A tyrosine near the C-terminus of Csm2, a protein of bacterial type III CRISPR systems, offered a binder two things at once: an aromatic ring to lean on and a backbone to hydrogen-bond with. The starting design, a two-helix minibinder of 66 residues, used both.

Target sequence: MNPEPMEDKLLKQWNLNTEKDIKAKIFENYTEGEKLTDILDGEKLVACSYALGKILASYNVGLKTAQLRRFYGSLLNIKASANRIRAESGADNAFKSKIIPQILMLKPLLANAKARHRRAITPFFEVMNPLFDVVKDGGDYDRFCDFVEAIVAYHKYCGGKD

Starting binder: SIDDQPKSEKIEVYETLTRANKQQKNAVIKELASSGVSKSKKKSLKSQIKFYKRILAQLKRALKNV

Here is the predicted structure of the unmutated complex.
């Protein structure tokens, strides 16, 4: 009756079963210097966020909604600062000097969360950790935030628990 | 699965995905309108816009049928 959802077709087409598969798909055409918006586009964003949300919701992993929301909250704090700077003259330089260091501090934050919740966090860590280094500007950070927001939604979609 | 969830949670999920896809579509539209975009990049951006329109239509149907 209803056509198969587009994201289900993409998961099958790209064989996105593990965090390693997801990472490989995101970086499949990556060359040094490319931006996040170049490698994480519409179909990849949707399919990879769905695939990761599904893994995170599985009984083997069991990452809780609260843990995802906490990380996403950290992203939103930085996003608010990034948006204020974007409205100012010299926004590109201000992003590099003021926002990128805050984004990079998410790496030890996420590593610390992994140390406390190894089984639940590891698939999320494996996909997200290399992405921090590809964020070059405000558009990339918007894409990064949208990717995490979609992961949160798909985690719940797939039965993720509080 | 989403089908087993309360109506309010389904709505929240579909609305979140709708917001994310609208934000991405708008960003791609802005990039397509910018100067210096190569012919091959324009083709890619137009394809992405078509994808976003399709997934947004899917989400609209899902919200209507909750």

All structures and binding effects here came from computation rather than experiment. The binder's opening loop and first helix lay along the target from Tyr157 back to Arg143, while its second helix reached the regions around target Gly42 and Met6. Each mutant was compared with the template, the best design up to that point.

I2L changed a loop isoleucine that rested against target Tyr157 and shared a backbone hydrogen bond with it. The change was predicted to weaken binding sharply. The mutant could not be placed reliably on the target, leaving no contacts to explain so large an effect from an isomer.

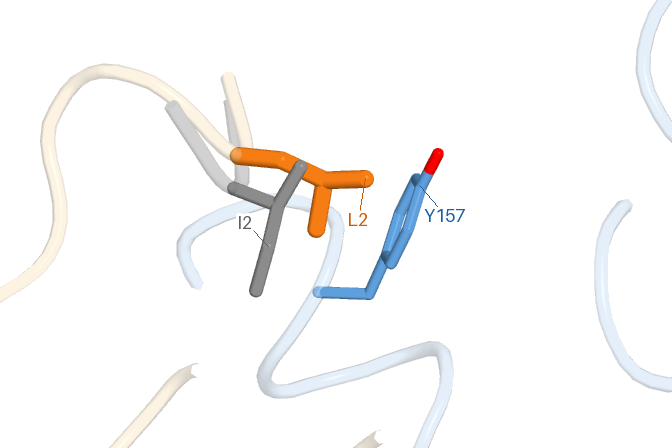
I2L beside target Tyr157, overlaid on the template's pose, with the old side chain gray, the new one orange and target residues blue. Only one of the repeated predictions is pictured each time, with dashes for its possible hydrogen bonds; the text counts only contacts that most of the models share.

Binder Gln5, in the same loop, hydrogen-bonded to the backbone of target Lys156. Q5Y was predicted to be tolerated, with no real gain or loss, and the template stayed. Tyrosine kept the bond and added packing against Lys156, which apparently counted for little.

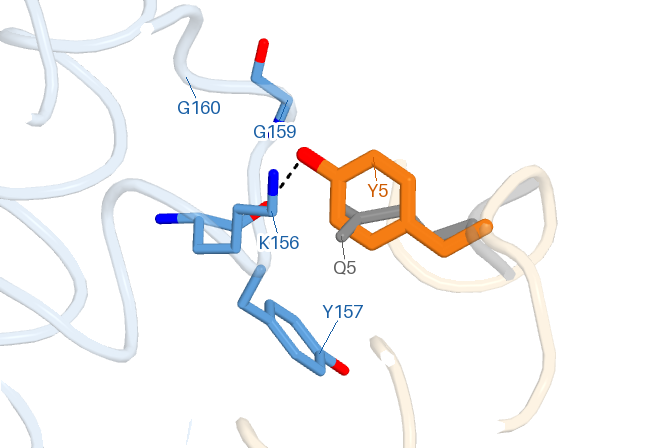
Q5Y with target Lys156, Tyr157, Gly159 and Gly160.

L17G removed a first-helix side chain that lay against target Ala153 and Tyr154. It was expected to hurt badly, and no dependable complex emerged. Glycine probably left a hollow in the interface and also loosened the helix.

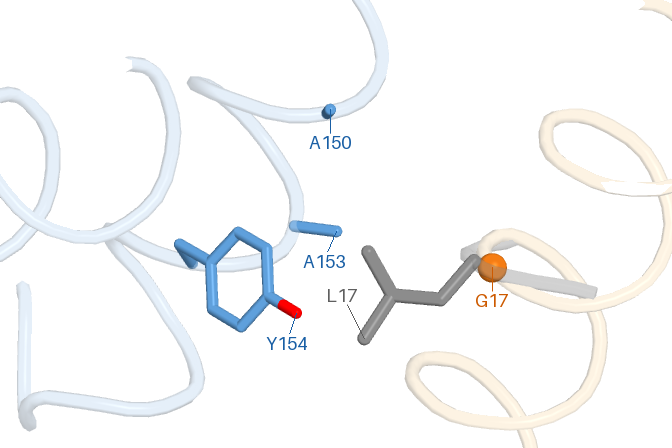
L17G overlaid on the template's pose, with target Ala150, Ala153 and Tyr154.

L17F offered the same two target residues an aromatic ring in place of leucine. This mutant was far inferior by the score. Its placement was uncertain, perhaps because a broad, rigid ring did not fit the space.

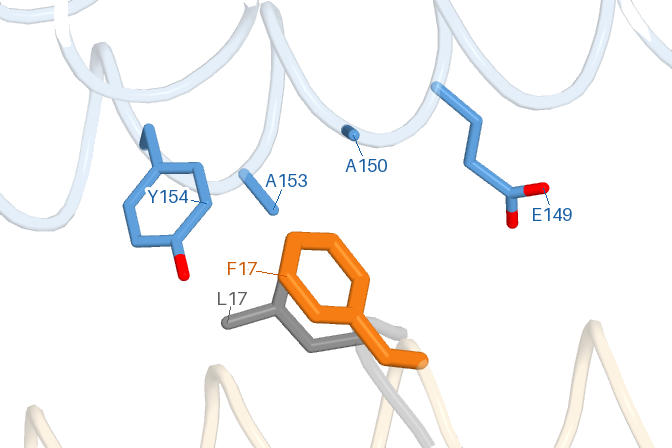
L17F with target Glu149, Ala150, Ala153 and Tyr154.

One turn away, V13L lengthened a valine nestled among target Ala153, Lys156 and Tyr157. The change was predicted to diminish binding greatly. No clear binding mode remained, suggesting that even one more carbon crowded this spot.

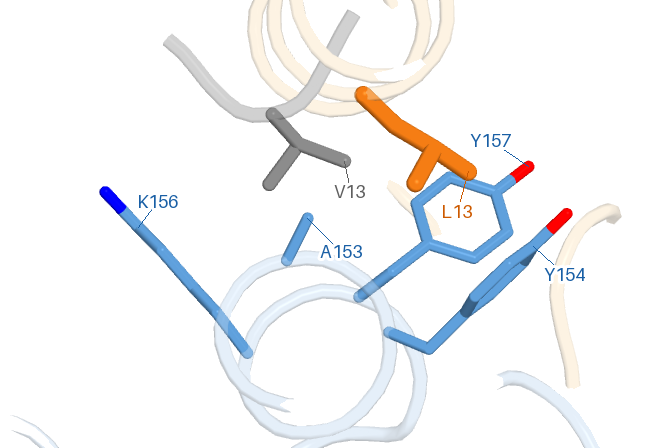
V13L with target Ala153, Tyr154, Lys156 and Tyr157.

Y14F took the hydroxyl off a first-helix tyrosine that only grazed target Tyr157. It was predicted to strengthen binding substantially, and the mutant became the template. Phe14 packed against Tyr157, possibly because the ring could settle in without a polar group to bury.

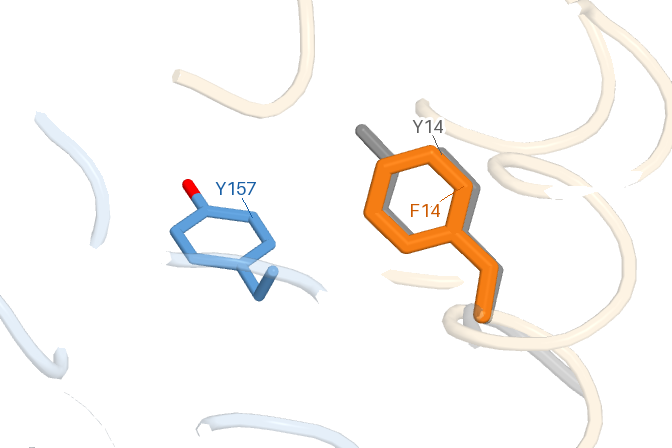
Y14F beside target Tyr157.

On the Y14F template, V13Y put a large ring where valine met target Ala153, Lys156 and Tyr157. This was predicted to be severely damaging. As with leucine, the binder found no convincing placement, consistent with a space too tight for larger side chains.

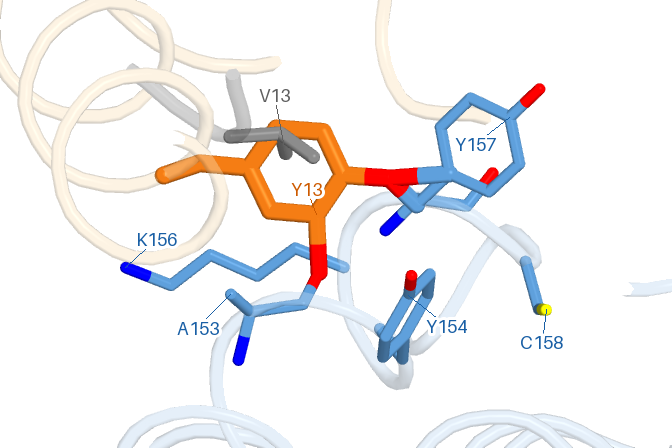
V13Y with target Ala153, Tyr154, Lys156, Tyr157 and Cys158.

Q5I replaced the loop glutamine that bonded to the backbone of target Lys156. The mutant was inferior by the score. Isoleucine touched target Tyr157 but lost the hydrogen bond. Since the tolerated tyrosine had kept that bond, it seemed to matter more than added packing.

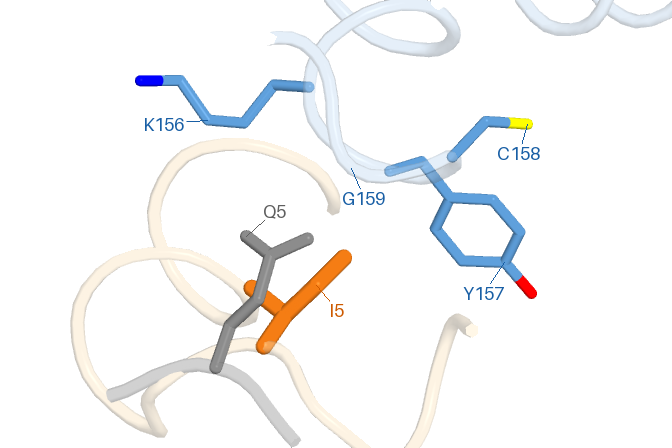
Q5I with target Lys156, Tyr157, Cys158 and Gly159.

In this template, binder Leu17 contacted target Ala150 as well as Ala153 and Tyr154. L17M, a swap to an unbranched side chain, was predicted to weaken binding markedly. Methionine retained Ala150 and Tyr154 but not Ala153. Elsewhere, binder Glu9 gained contact with target Lys156, while binder Gln5 lost its hydrogen bond, and binder Gln24 and Gln48 lost their packing with target Leu45 and Asp41, respectively. Leucine's shape may have helped seat the whole binder.

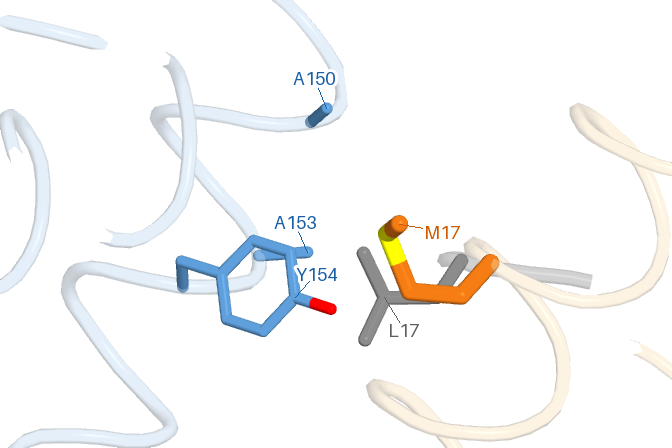
L17M with target Ala150, Ala153 and Tyr154.

T16N altered a first-helix threonine that sat against target Glu149 and Ala153. It was expected to hurt considerably. Asparagine scarcely reached either residue, probably because its polar amide could not stand in for threonine's methyl-bearing branch.

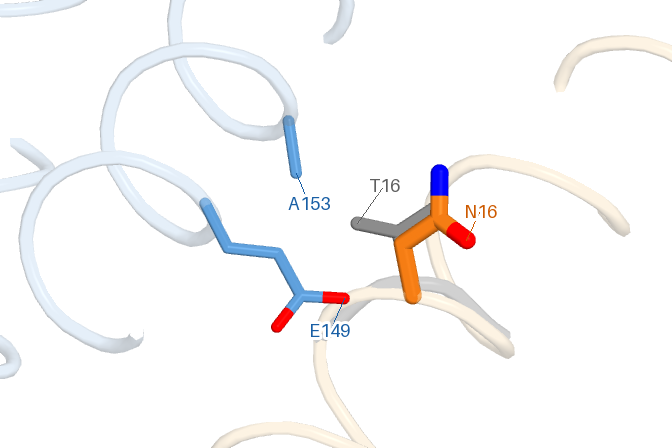
T16N with target Glu149 and Ala153.

On the second helix, binder Gln58 touched target Pro5 and hydrogen-bonded to target Glu7 and the Met6 backbone. Q58K was predicted to diminish binding steeply, and gave no trustworthy complex. Although lysine can pair with glutamate, it cannot both donate and accept hydrogen bonds as an amide does, which may have been the problem.

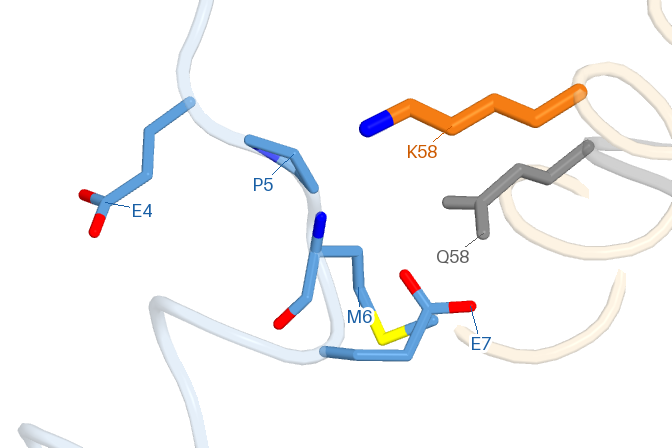
Q58K with target Glu4, Pro5, Met6 and Glu7.

Q24H changed a first-helix glutamine that contacted target Leu45, Arg143 and Asp146, hydrogen-bonding to the latter two. By the score, the mutant was much inferior. Histidine preserved the packing and the bond to Asp146 but dropped the one to Arg143. Its ring apparently could not bridge the two charged residues as the amide had.

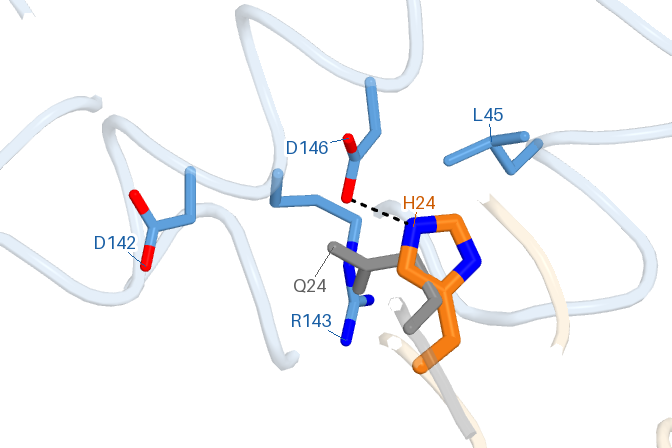
Q24H with target Leu45, Asp142, Arg143 and Asp146.

Binder Phe51, on the second helix, lay among target Met6, Leu10, Gly42, Glu43 and Val46. F51R was predicted to be highly damaging. Arginine gave up that patch for a salt bridge with target Asp41, and the binder shifted. New contacts formed with target Tyr154 and Tyr157, but the loop's hydrogen bonds broke, as did a salt bridge from binder Glu12 to target Arg69. The largely nonpolar patch probably needed a hydrophobic anchor.

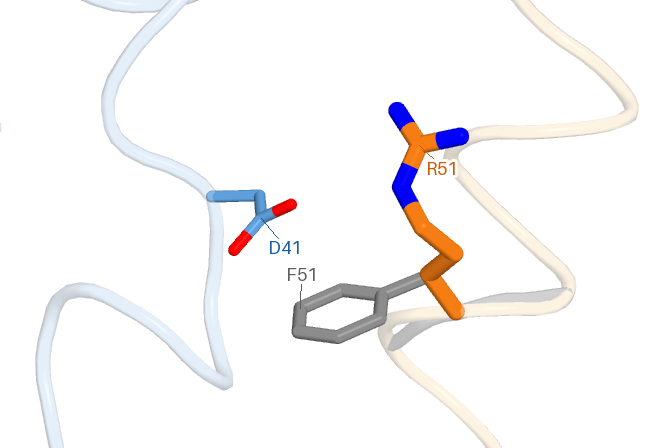
F51R with target Asp41, the old binder overlaid on the new pose.

L17F came up again, now alongside Phe14, replacing the leucine that met target Ala150, Ala153 and Tyr154. It was predicted to weaken binding drastically here too. Once more the complex was poorly defined, so the ring seemed a bad fit in either background.

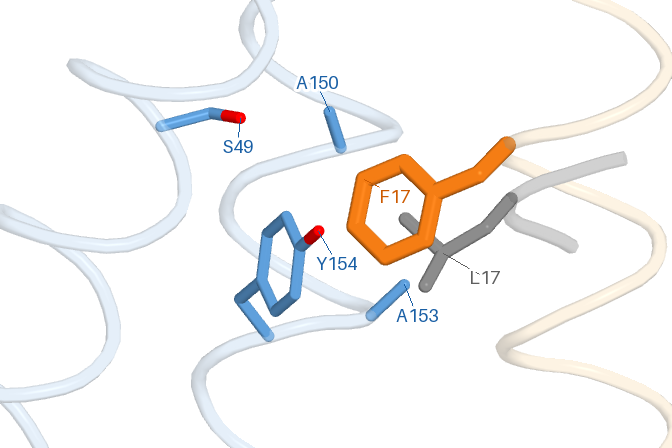
L17F with target Ser49, Ala150, Ala153 and Tyr154.

N21F put a ring in place of a first-helix asparagine that just brushed target Val46. The change was predicted to boost binding, and Y14F/N21F became the template. Phe21 packed against target Leu45, Val46 and Tyr154, and binder Ile55 also gained contact with Val46. The ring likely covered a hydrophobic surface that the small polar side chain had left unused.

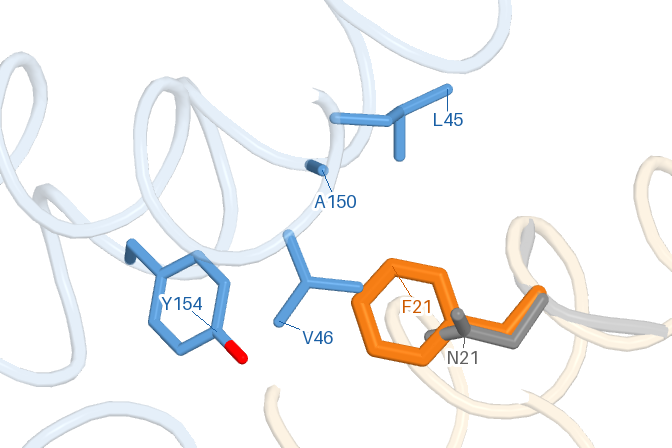
N21F with target Leu45, Val46, Ala150 and Tyr154.

Next door, A20R placed a positive charge where alanine lightly touched target Asp146 and Glu149. It was expected to hurt a great deal. No reliable placement was found, so the cause stayed unclear, though arginine's bulk may have outweighed any attraction to the two acids.

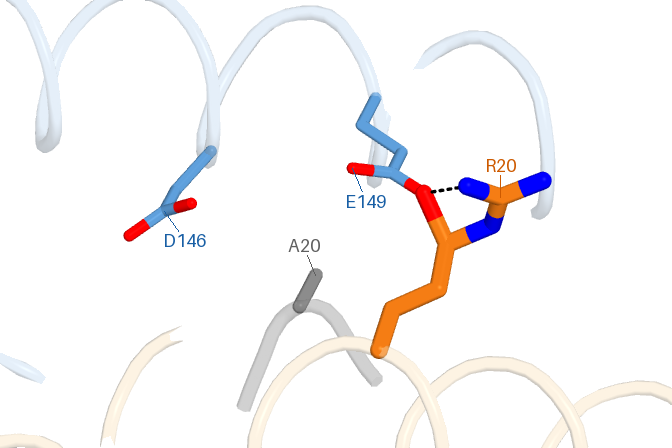
A20R with target Asp146 and Glu149.

The best design overall was Y14F/N21F, far superior to the start by the score and with a confidently predicted interface.

Its sequence: SIDDQPKSEKIEVFETLTRAFKQQKNAVIKELASSGVSKSKKKSLKSQIKFYKRILAQLKRALKNV

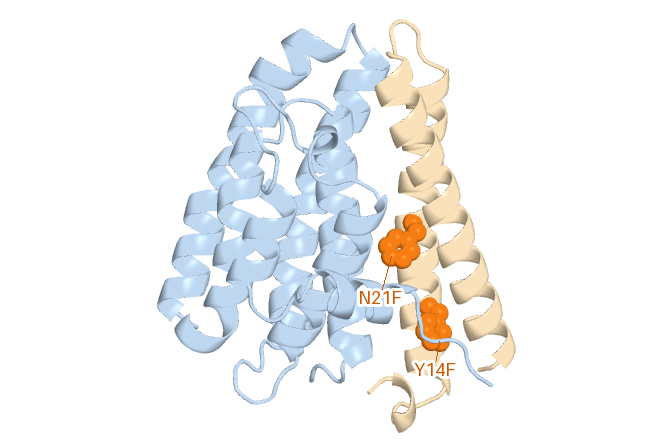
The whole complex, with the target pale blue, the binder pale orange and the Y14F/N21F side chains as orange spheres.

Against Csm2, the predictions favored a closely fitted hydrophobic center. On the binder, that meant phenylalanine at 14 for target Tyr157, at 21 for target Leu45, Val46 and Tyr154, and at 51 for the patch around target Met6 and Val46. Facing target Ala153, they preferred the branched side chains of binder Val13, Thr16 and Leu17. Toward the edges, they favored binder Ile2, a residue at 5 that kept the hydrogen bond to target Lys156, and glutamines at 24 and 58, each bonding to more than one partner. The changes to avoid, by these predictions, were extra bulk at 13, arginine at 20 or 51, a smaller, larger or unbranched residue at 17, and seemingly mild swaps that gave up a hydrogen bond or a snug contact.